User: The target is ABC-three component system middle component 2 from Microbacteriaceae, or possibly one domain of it: MKSPEVPLIPTHDLDGQVSFRAAQLLLGFSVAAQLSVQLPTTDRVATYDFFTAYPFAVLSGDNVGDQRDALRLELVGYSRGQLSYASLGHRFVSRRERIRADLAFLVARGLIAIGEEAFVITDAGEGVADQLQTAYADAYRLAAEIVLVRLSRLSDRALREASARWAGTHWLMLDLFDDVVRPEIGD

The starting design is this minibinder: MSSESRAEIEDLFFDLFEVLIDLASGSDSEENEEKKKKLIAKFKKLLKENGFEDDEDLAAYFFFFPR

Folding the sequences together gives this model.
Amino acid sequence: MKSPEVPLIPTHDLDGQVSFRAAQLLLGFSVAAQLSVQLPTTDRVATYDFFTAYPFAVLSGDNVGDQRDALRLELVGYSRGQLSYASLGHRFVSRRERIRADLAFLVARGLIAIGEEAFVITDAGEGVADQLQTAYADAYRLAAEIVLVRLSRLSDRALREASARWAGTHWLMLDLFDDVVRPEIGD
Amino acid sequence: MSSESRAEIEDLFFDLFEVLIDLASGSDSEENEEKKKKLIAKFKKLLKENGFEDDEDLAAYFFFFPR
């Protein structure tokens, strides 16, 4: 009898806890407000939220900018080795499926509002975000800054294409064309 | 950590989030600040009793620990 397949990757998105996801989203909304980045659609919010949790996915180039931002994240405690190559695409889909419920949770508590053109953080939402002054929250804010700066200037088409590449790129590192697959170790 | 302890920690996390909302909304009372302090103290105690260092998911609960 075959044993059930053991999950290969620990989860860092806290799937079972709406309050954790709401806190992460709220930090993202707070950083977006500070950067004057509009959050016009659920698709954009979901995409930015996902990559904020997995920021190394958008830092895969060899250029100085990607290397600098990767170092900034490592200095605050992120590790390239935290992500599963096999599960990144699955996590992308799973997180997007929950985004509507998570946004509804934030709206119901008055922490964000549905404005005329975008979701916006409220004064109460900023007040909650300001209470989150821990090393973990500051690291998440840094990731949100890096992601929002890089992704907010992309058209909807360009963002969709880049997201598919970034999520698929980690999946493609398990491609059968490679004789040996090595996990990222975060160096 | 047991599933019962995890559920208790998760309930405390939810309660703390609701208190932060009350504080941010201008329900400005020393009662809410005291409630926040008590919840954080319970949080830290329960995490320490359950060996939070051995569970990566528990590290995210530090979102709510003030410095």
């Amino acid at each position: 009898m075959k044993s059930p397949e053991v999950p290969l990757i620990p989860t860092h998105d806290l799937d079972g806890q709406v309050s954790f996801r709401a806190a992460q989203l709220l930090l993202g909304f707070s950083v977006a407000a500070q950067l004057s980045v509009q959050l016009p659609t659920t698709d954009r919010v979901a995409t930015y939220d996902f990559f904020t949790a997995y920021p190394f996915a958008v830092l895969s180039g060899d250029n100085v900018g990607d290397q600098r931002d990767a170092l900034r994240l490592e200095l605050v405690g992120y590790s390239r080795g935290q992500l599963s190559y096999a599960s990144l695409g699955h996590r992308f889909v799973s997180r997007r499926e929950r985004i509507r419920a998570d946004l509804a949770f934030l709206v119901a508590r008055g922490l964000i509002a549905i404005g005329e053109e975008a979701f916006v953080i409220t004064d109460a939402g900023e007040g909650v975000a300001d209470q989150l002054q821990t090393a973990y929250a500051d690291a998440y804010r840094l990731a949100a800054e890096i992601v929002l700066v890089r992704l907010s200037r992309l058209s909807d088409r360009a963002l969709r294409e880049a997201s598919a590449r970034w999520a698929g790129t980690h999946w493609l590192m398990l491609d059968l064309f490679d004789d040996v697959v090595r996990p990222e170790i975060g160096d | 950590m047991s599933s019962e302890s995890r559920a208790e920690i998760e309930d405390l996390f939810f309660d703390l989030f609701e208190v932060l909302i009350d504080l941010a909304s201008g329900s400005d009372s020393e009662e809410n600040e005291e409630k926040k302090k008590k919840l954080i103290a319970k949080f830290k105690k329960l995490l320490k009793e359950n060996g939070f260092e051995d569970d990566e998911d528990l590290a995210a609960y530090f979102f709510f620990f003030p410095r």

Where do they meet?

Model: The binder's first helix lies along a largely nonpolar patch that includes target Ala23, Phe105, Leu111 and Val128, with Arg109 and Gln131 nearby. Its third helix reaches target Leu14 and the stretch from Leu132 to Tyr136. Every structure and outcome here comes from computation, with no assay behind it.

User: Is the design with L20G, K36L, Y61R and R67Y predicted to bind better, worse or the same?

Model: Worse, with no reliable placement on the target. The swaps remove the side chains of binder Leu20 and Lys36, which respectively rest against and hydrogen-bond to target Gln131. That may matter more than changing Tyr61 and Arg67, which have little contact.

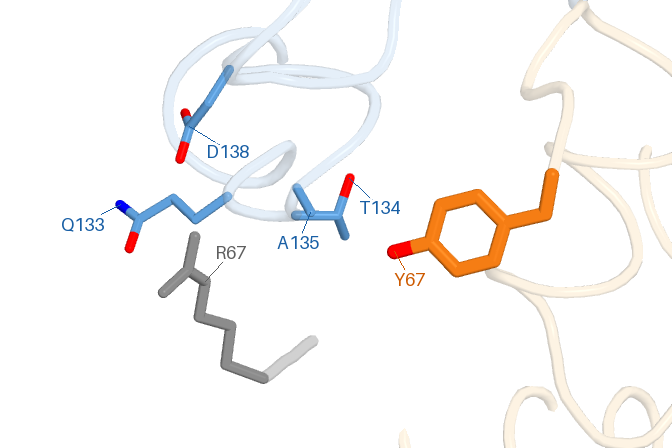
R67Y overlaid on the earlier pose near target Thr134 and Ala135, with the old side chain gray, the new one orange and target residues blue. Here and below, any dashes link polar atoms that lie close in one sampled model; a bond that most other predictions lack is treated as absent in the text.

User: Do E18W, D57I, F62Y and F63L weaken or strengthen the predicted association?

Model: They weaken it, and the pose becomes uncertain. Binder Asp57 has no steady contact, but Trp18 cannot keep Glu18's salt bridge to target Arg109. Binder Phe62 and Phe63, both against target Tyr136, change too, so the cause is unresolved.

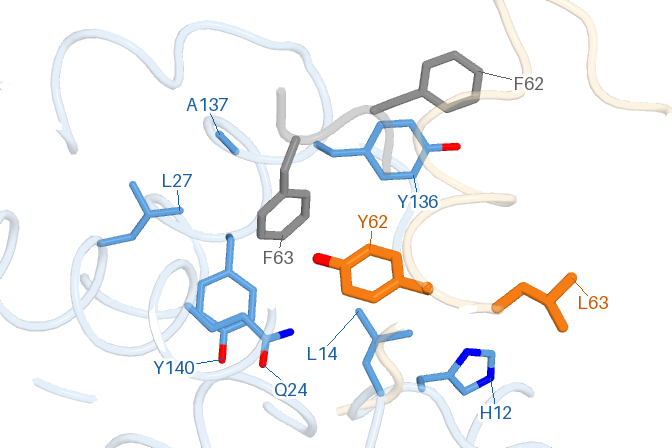
F62Y and F63L overlaid on the earlier pose near target Leu27 and Tyr136.

User: Quick check on F62I with R67D: predicted gain, loss or wash?

Model: A wash. Position 62 loses its contacts with target Thr134 and Tyr136, and Asp67 holds nothing. The binder shifts, however, bringing its Leu20 onto target Val128 and its Phe64 onto target Phe20 and Ala23, which may compensate. The starting sequence remains the working design.

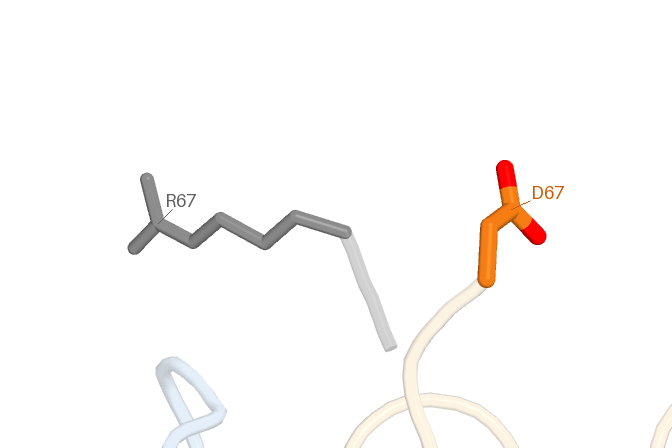
R67D, with the old binder laid onto the new pose and no target residue near enough to draw.

User: Is A24L predicted to be better, worse or the same?

Model: Worse, without a dependable pose. Binder Ala24, in the first helix, sits against target Ala124 and Gly127. Such small residues let helices approach closely, and leucine probably does not fit between them.

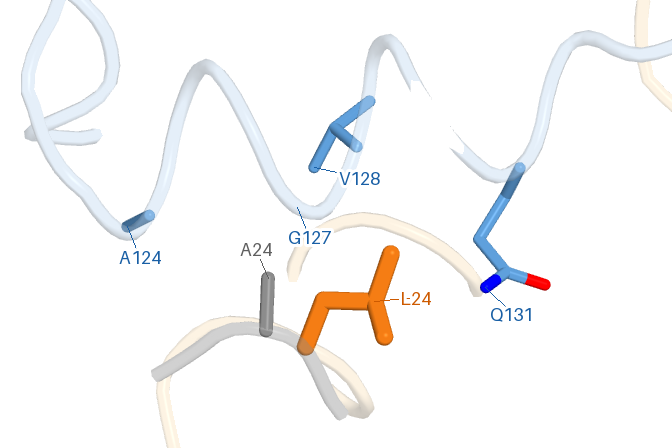
A24L beside target Ala124, Gly127, Val128 and Gln131.

User: Do F13Y and F64M weaken or strengthen predicted binding?

Model: Neither, though an uncertain pose makes this weak evidence. Binder Phe13, against target Ser19 and Phe20, gains a hydroxyl, while Phe64, against target Leu132, becomes a flexible nonpolar chain. Neither swap is kept.

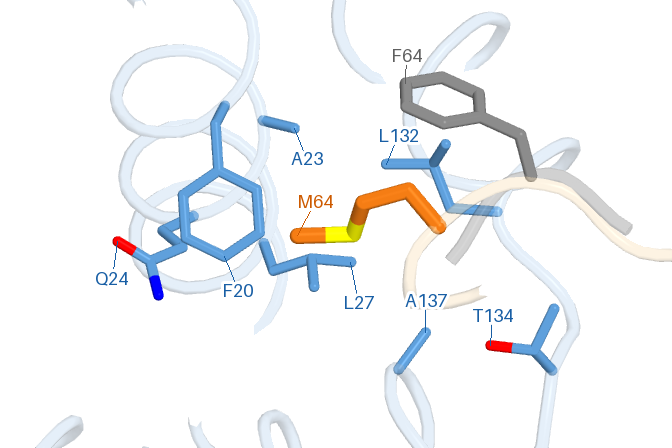
F64M near target Phe20, Leu27 and Leu132.

User: S25K with A60G: gain, loss or wash?

Model: A large predicted gain, giving a new working design. Binder Ser25 has no steady contact, whereas the longer Lys25 hydrogen-bonds to the backbone of target Arg109 and lies against Ala124. Gly60 gives up alanine's contact with target Leu14. The pose also shifts, setting binder Leu20 on target Val128 and binder Phe64 on target Phe20 and Ala23. Lysine's reach is a plausible explanation, but neither swap is tested alone.

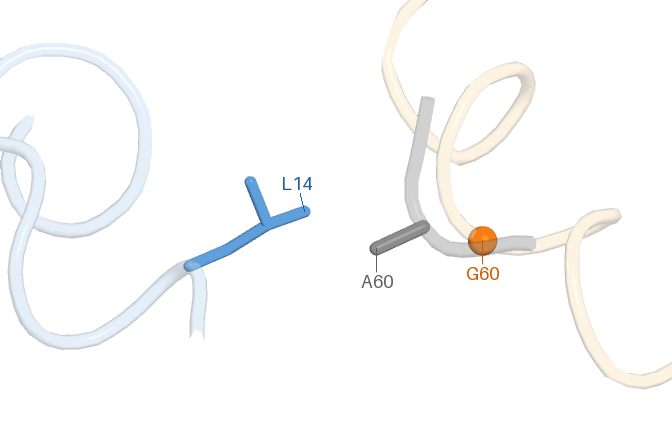
A60G beside target Leu14.

User: Are F17V, L20P, A24M and F63Y better, worse or the same?

Model: Far worse in the prediction, with no trustworthy pose. Binder Phe17 fills the patch around target Ala23, Phe105 and Leu111, and valine is much shorter. Pro20 could distort the first helix, Met24 could crowd target Gly127, and Tyr63 adds a hydroxyl near target Tyr136. Any of these might contribute.

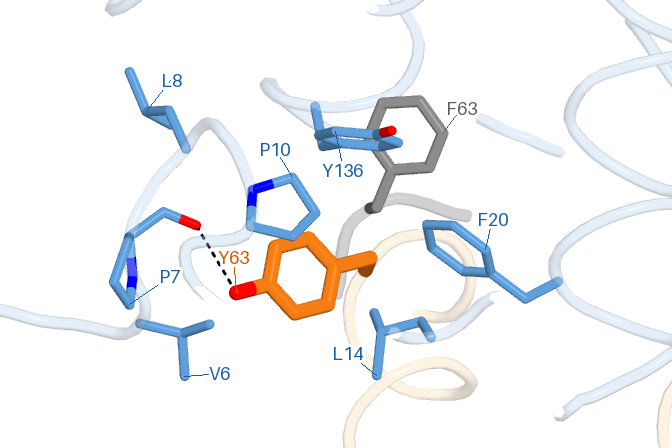
F63Y near target Leu8, Leu14 and Tyr136.

User: Do E18P and F63L weaken or strengthen the association?

Model: They greatly weaken the modelled association and leave the pose unsettled. Pro18 removes the salt bridge to target Arg109 and puts a poor helix former in mid-helix. Leu63 replaces a ring lying on target Tyr136, and the two effects cannot be separated.

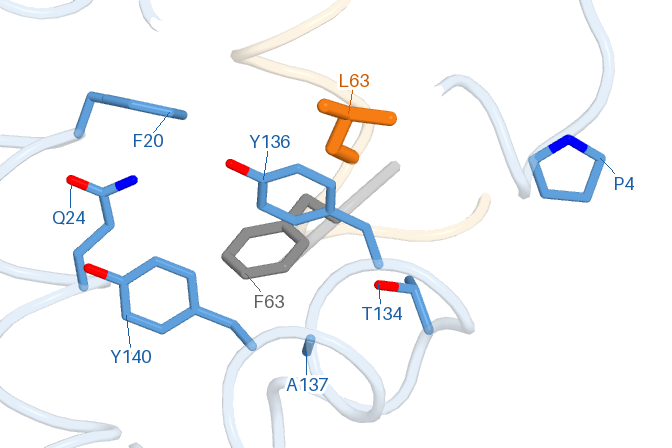
F63L near target Thr134, Tyr136 and Ala137.

User: F13N with A24Y: gain, loss or wash?

Model: A large predicted loss, again without a clear pose. Binder Phe13 only grazes target Ser19 in the working design, while Ala24 nestles against target Ala124, Gly127 and Val128. Crowding by tyrosine would fit the A24L result, although Asn13 may also hurt.

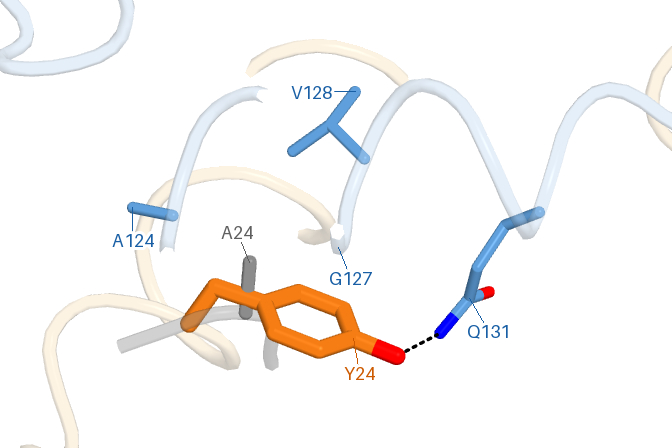
A24Y beside target Ala124, Gly127, Val128 and Gln131.

User: Is L20A better, worse or the same?

Model: Better, as predicted, so it joins the working design. Binder Ala20 gives up leucine's packing against target Val128 and Gln131 but keeps the backbone hydrogen bond to Gln131. Binder Phe62 gains target Leu14, while Phe63 leaves target Tyr136. Alanine may let the helix settle while still supporting its shape, which glycine and proline do poorly.

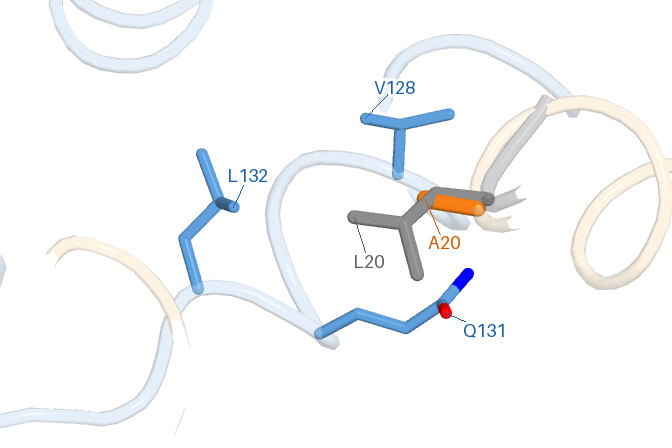
L20A beside target Val128, Gln131 and Leu132.

User: Do D57E and F64M weaken or strengthen the association?

Model: They are predicted to strengthen it, and both are kept. The longer binder Glu57 moves from target Pro7 to Pro10 and His12, hydrogen-bonding to the histidine. Met64 retains target Phe20, Leu27, Leu132 and Tyr136, loses Ala23 and Ala137, and adds a backbone hydrogen bond to Thr134. Binder Phe63 regains target Tyr136, while binder Arg6 loses a salt bridge to target Asp13 and Phe62 leaves target Leu14. Neither swap can take the credit alone.

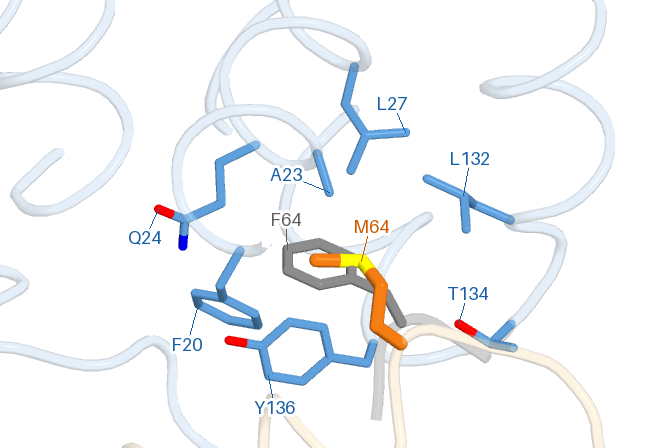
F64M among target Phe20, Leu27, Leu132 and Tyr136.

User: E10Q with K36R: gain, loss or wash?

Model: A predicted loss. Binder position 10 trades target Gln17 for Leu14 and a hydrogen bond to the Asp13 backbone. In the second helix, Arg36 only brushes target Gln131, where lysine makes a hydrogen bond. Either change could outweigh binder Met64's new contact with target Ala23.

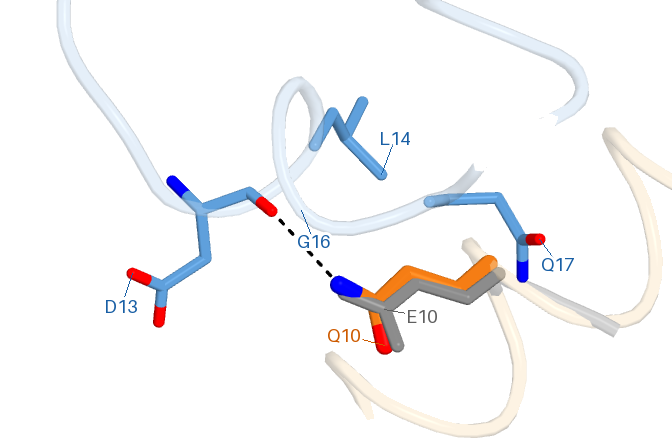
E10Q near target Asp13, Leu14 and Gln17.

User: Are F17V and P66L better, worse or the same?

Model: Predicted binding is far worse, and the pose is unreliable. Valine probably leaves a gap where binder Phe17 meets target Ala22, Ala23, Phe105 and Leu111. Replacing Pro66, which rests on target Thr134, may also loosen the binder's tail.

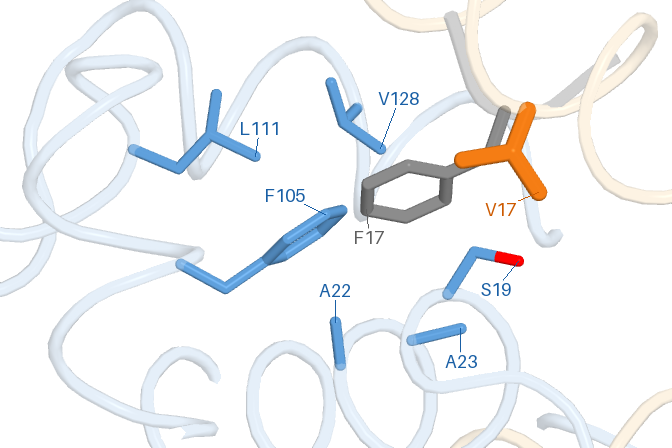
F17V overlaid on the earlier pose among target Ala23, Phe105 and Leu111.

User: Do L12Y, A59Y, F63N and R67D weaken or strengthen the association?

Model: They strengthen it in the prediction, and all enter the working design. Binder Tyr59 reaches target Val6, Leu8 and Tyr136, where alanine has no steady contact. Asn63 keeps both the backbone hydrogen bond to target Thr134 and the contact with Tyr136, so a ring seems unnecessary there. Binder Met64 trades its Thr134 bond for target Ala23, and positions 12 and 67 remain without steady contacts. Tyr59's nonpolar packing is a likely contributor, though it is not isolated.

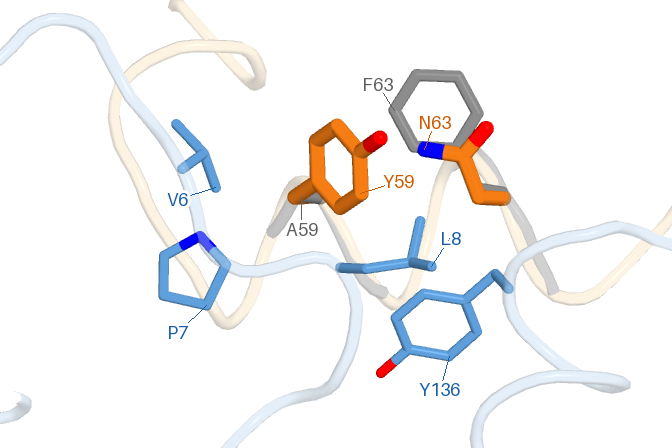
A59Y and F63N near target Val6, Leu8 and Tyr136.

User: E10Q alone: gain, loss or wash?

Model: A large predicted loss. Binder Gln10 touches target Gly16 and Gln17 but lacks Glu10's backbone hydrogen bond to Gln17. New contacts elsewhere, including a hydrogen bond from binder Glu56 to target Gln82, do not rescue it. Both designs with Gln10 do worse, suggesting the negative charge matters, but the contacts do not explain the size of the drop.

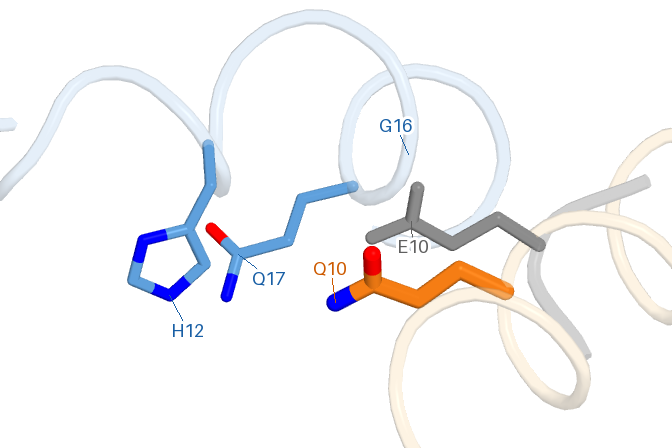
E10Q near target His12, Gly16 and Gln17.

User: Which design is best overall?

Model: The one carrying L12Y, L20A, S25K, D57E, A59Y, A60G, F63N, F64M and R67D. It has a confidently modelled interface and is predicted to bind far better than the start: MSSESRAEIEDYFFDLFEVAIDLAKGSDSEENEEKKKKLIAKFKKLLKENGFEDDEELYGYFNMFPD

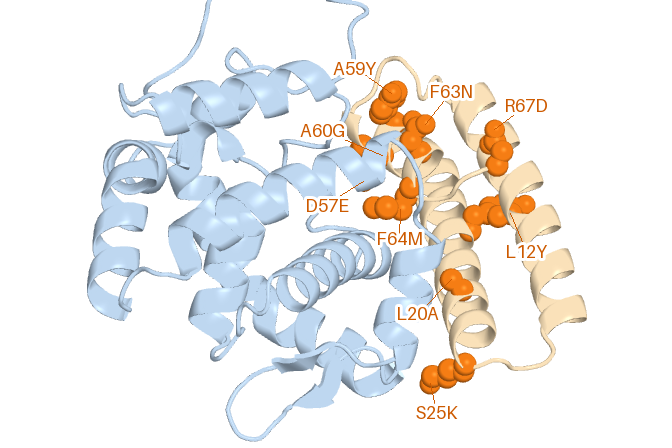
The final complex, with the target pale blue, the binder pale orange and side chains that differ from the start as orange spheres.

User: What does this target want from a binder?

Model: The predictions favor a first helix with a large nonpolar residue, Phe17, in the patch around target Phe105 and Leu111, supported by binder Phe13, Phe14 and Ile21. Alanine suits binder positions 20 and 24, facing the target from Ala124 to Gln131. Around these, the best design has Glu10 at target Gln17, Glu18 paired with target Arg109, Lys25 reaching that arginine's backbone, and Lys36 bonded to target Gln131.

In the third helix, they favor nonpolar bulk from Tyr59 against target Val6, Leu8 and Tyr136, and from Met64 against target Phe20, Leu27 and Leu132. Binder position 63 can be polar, with its backbone bonded to target Thr134.

The clearest things to avoid are bulk at binder position 24 and glutamine at 10, since A24L and E10Q each do worse alone. Shrinking Phe17, replacing Glu18 and putting proline in the first helix also look unfavorable, though that evidence comes only from combined swaps.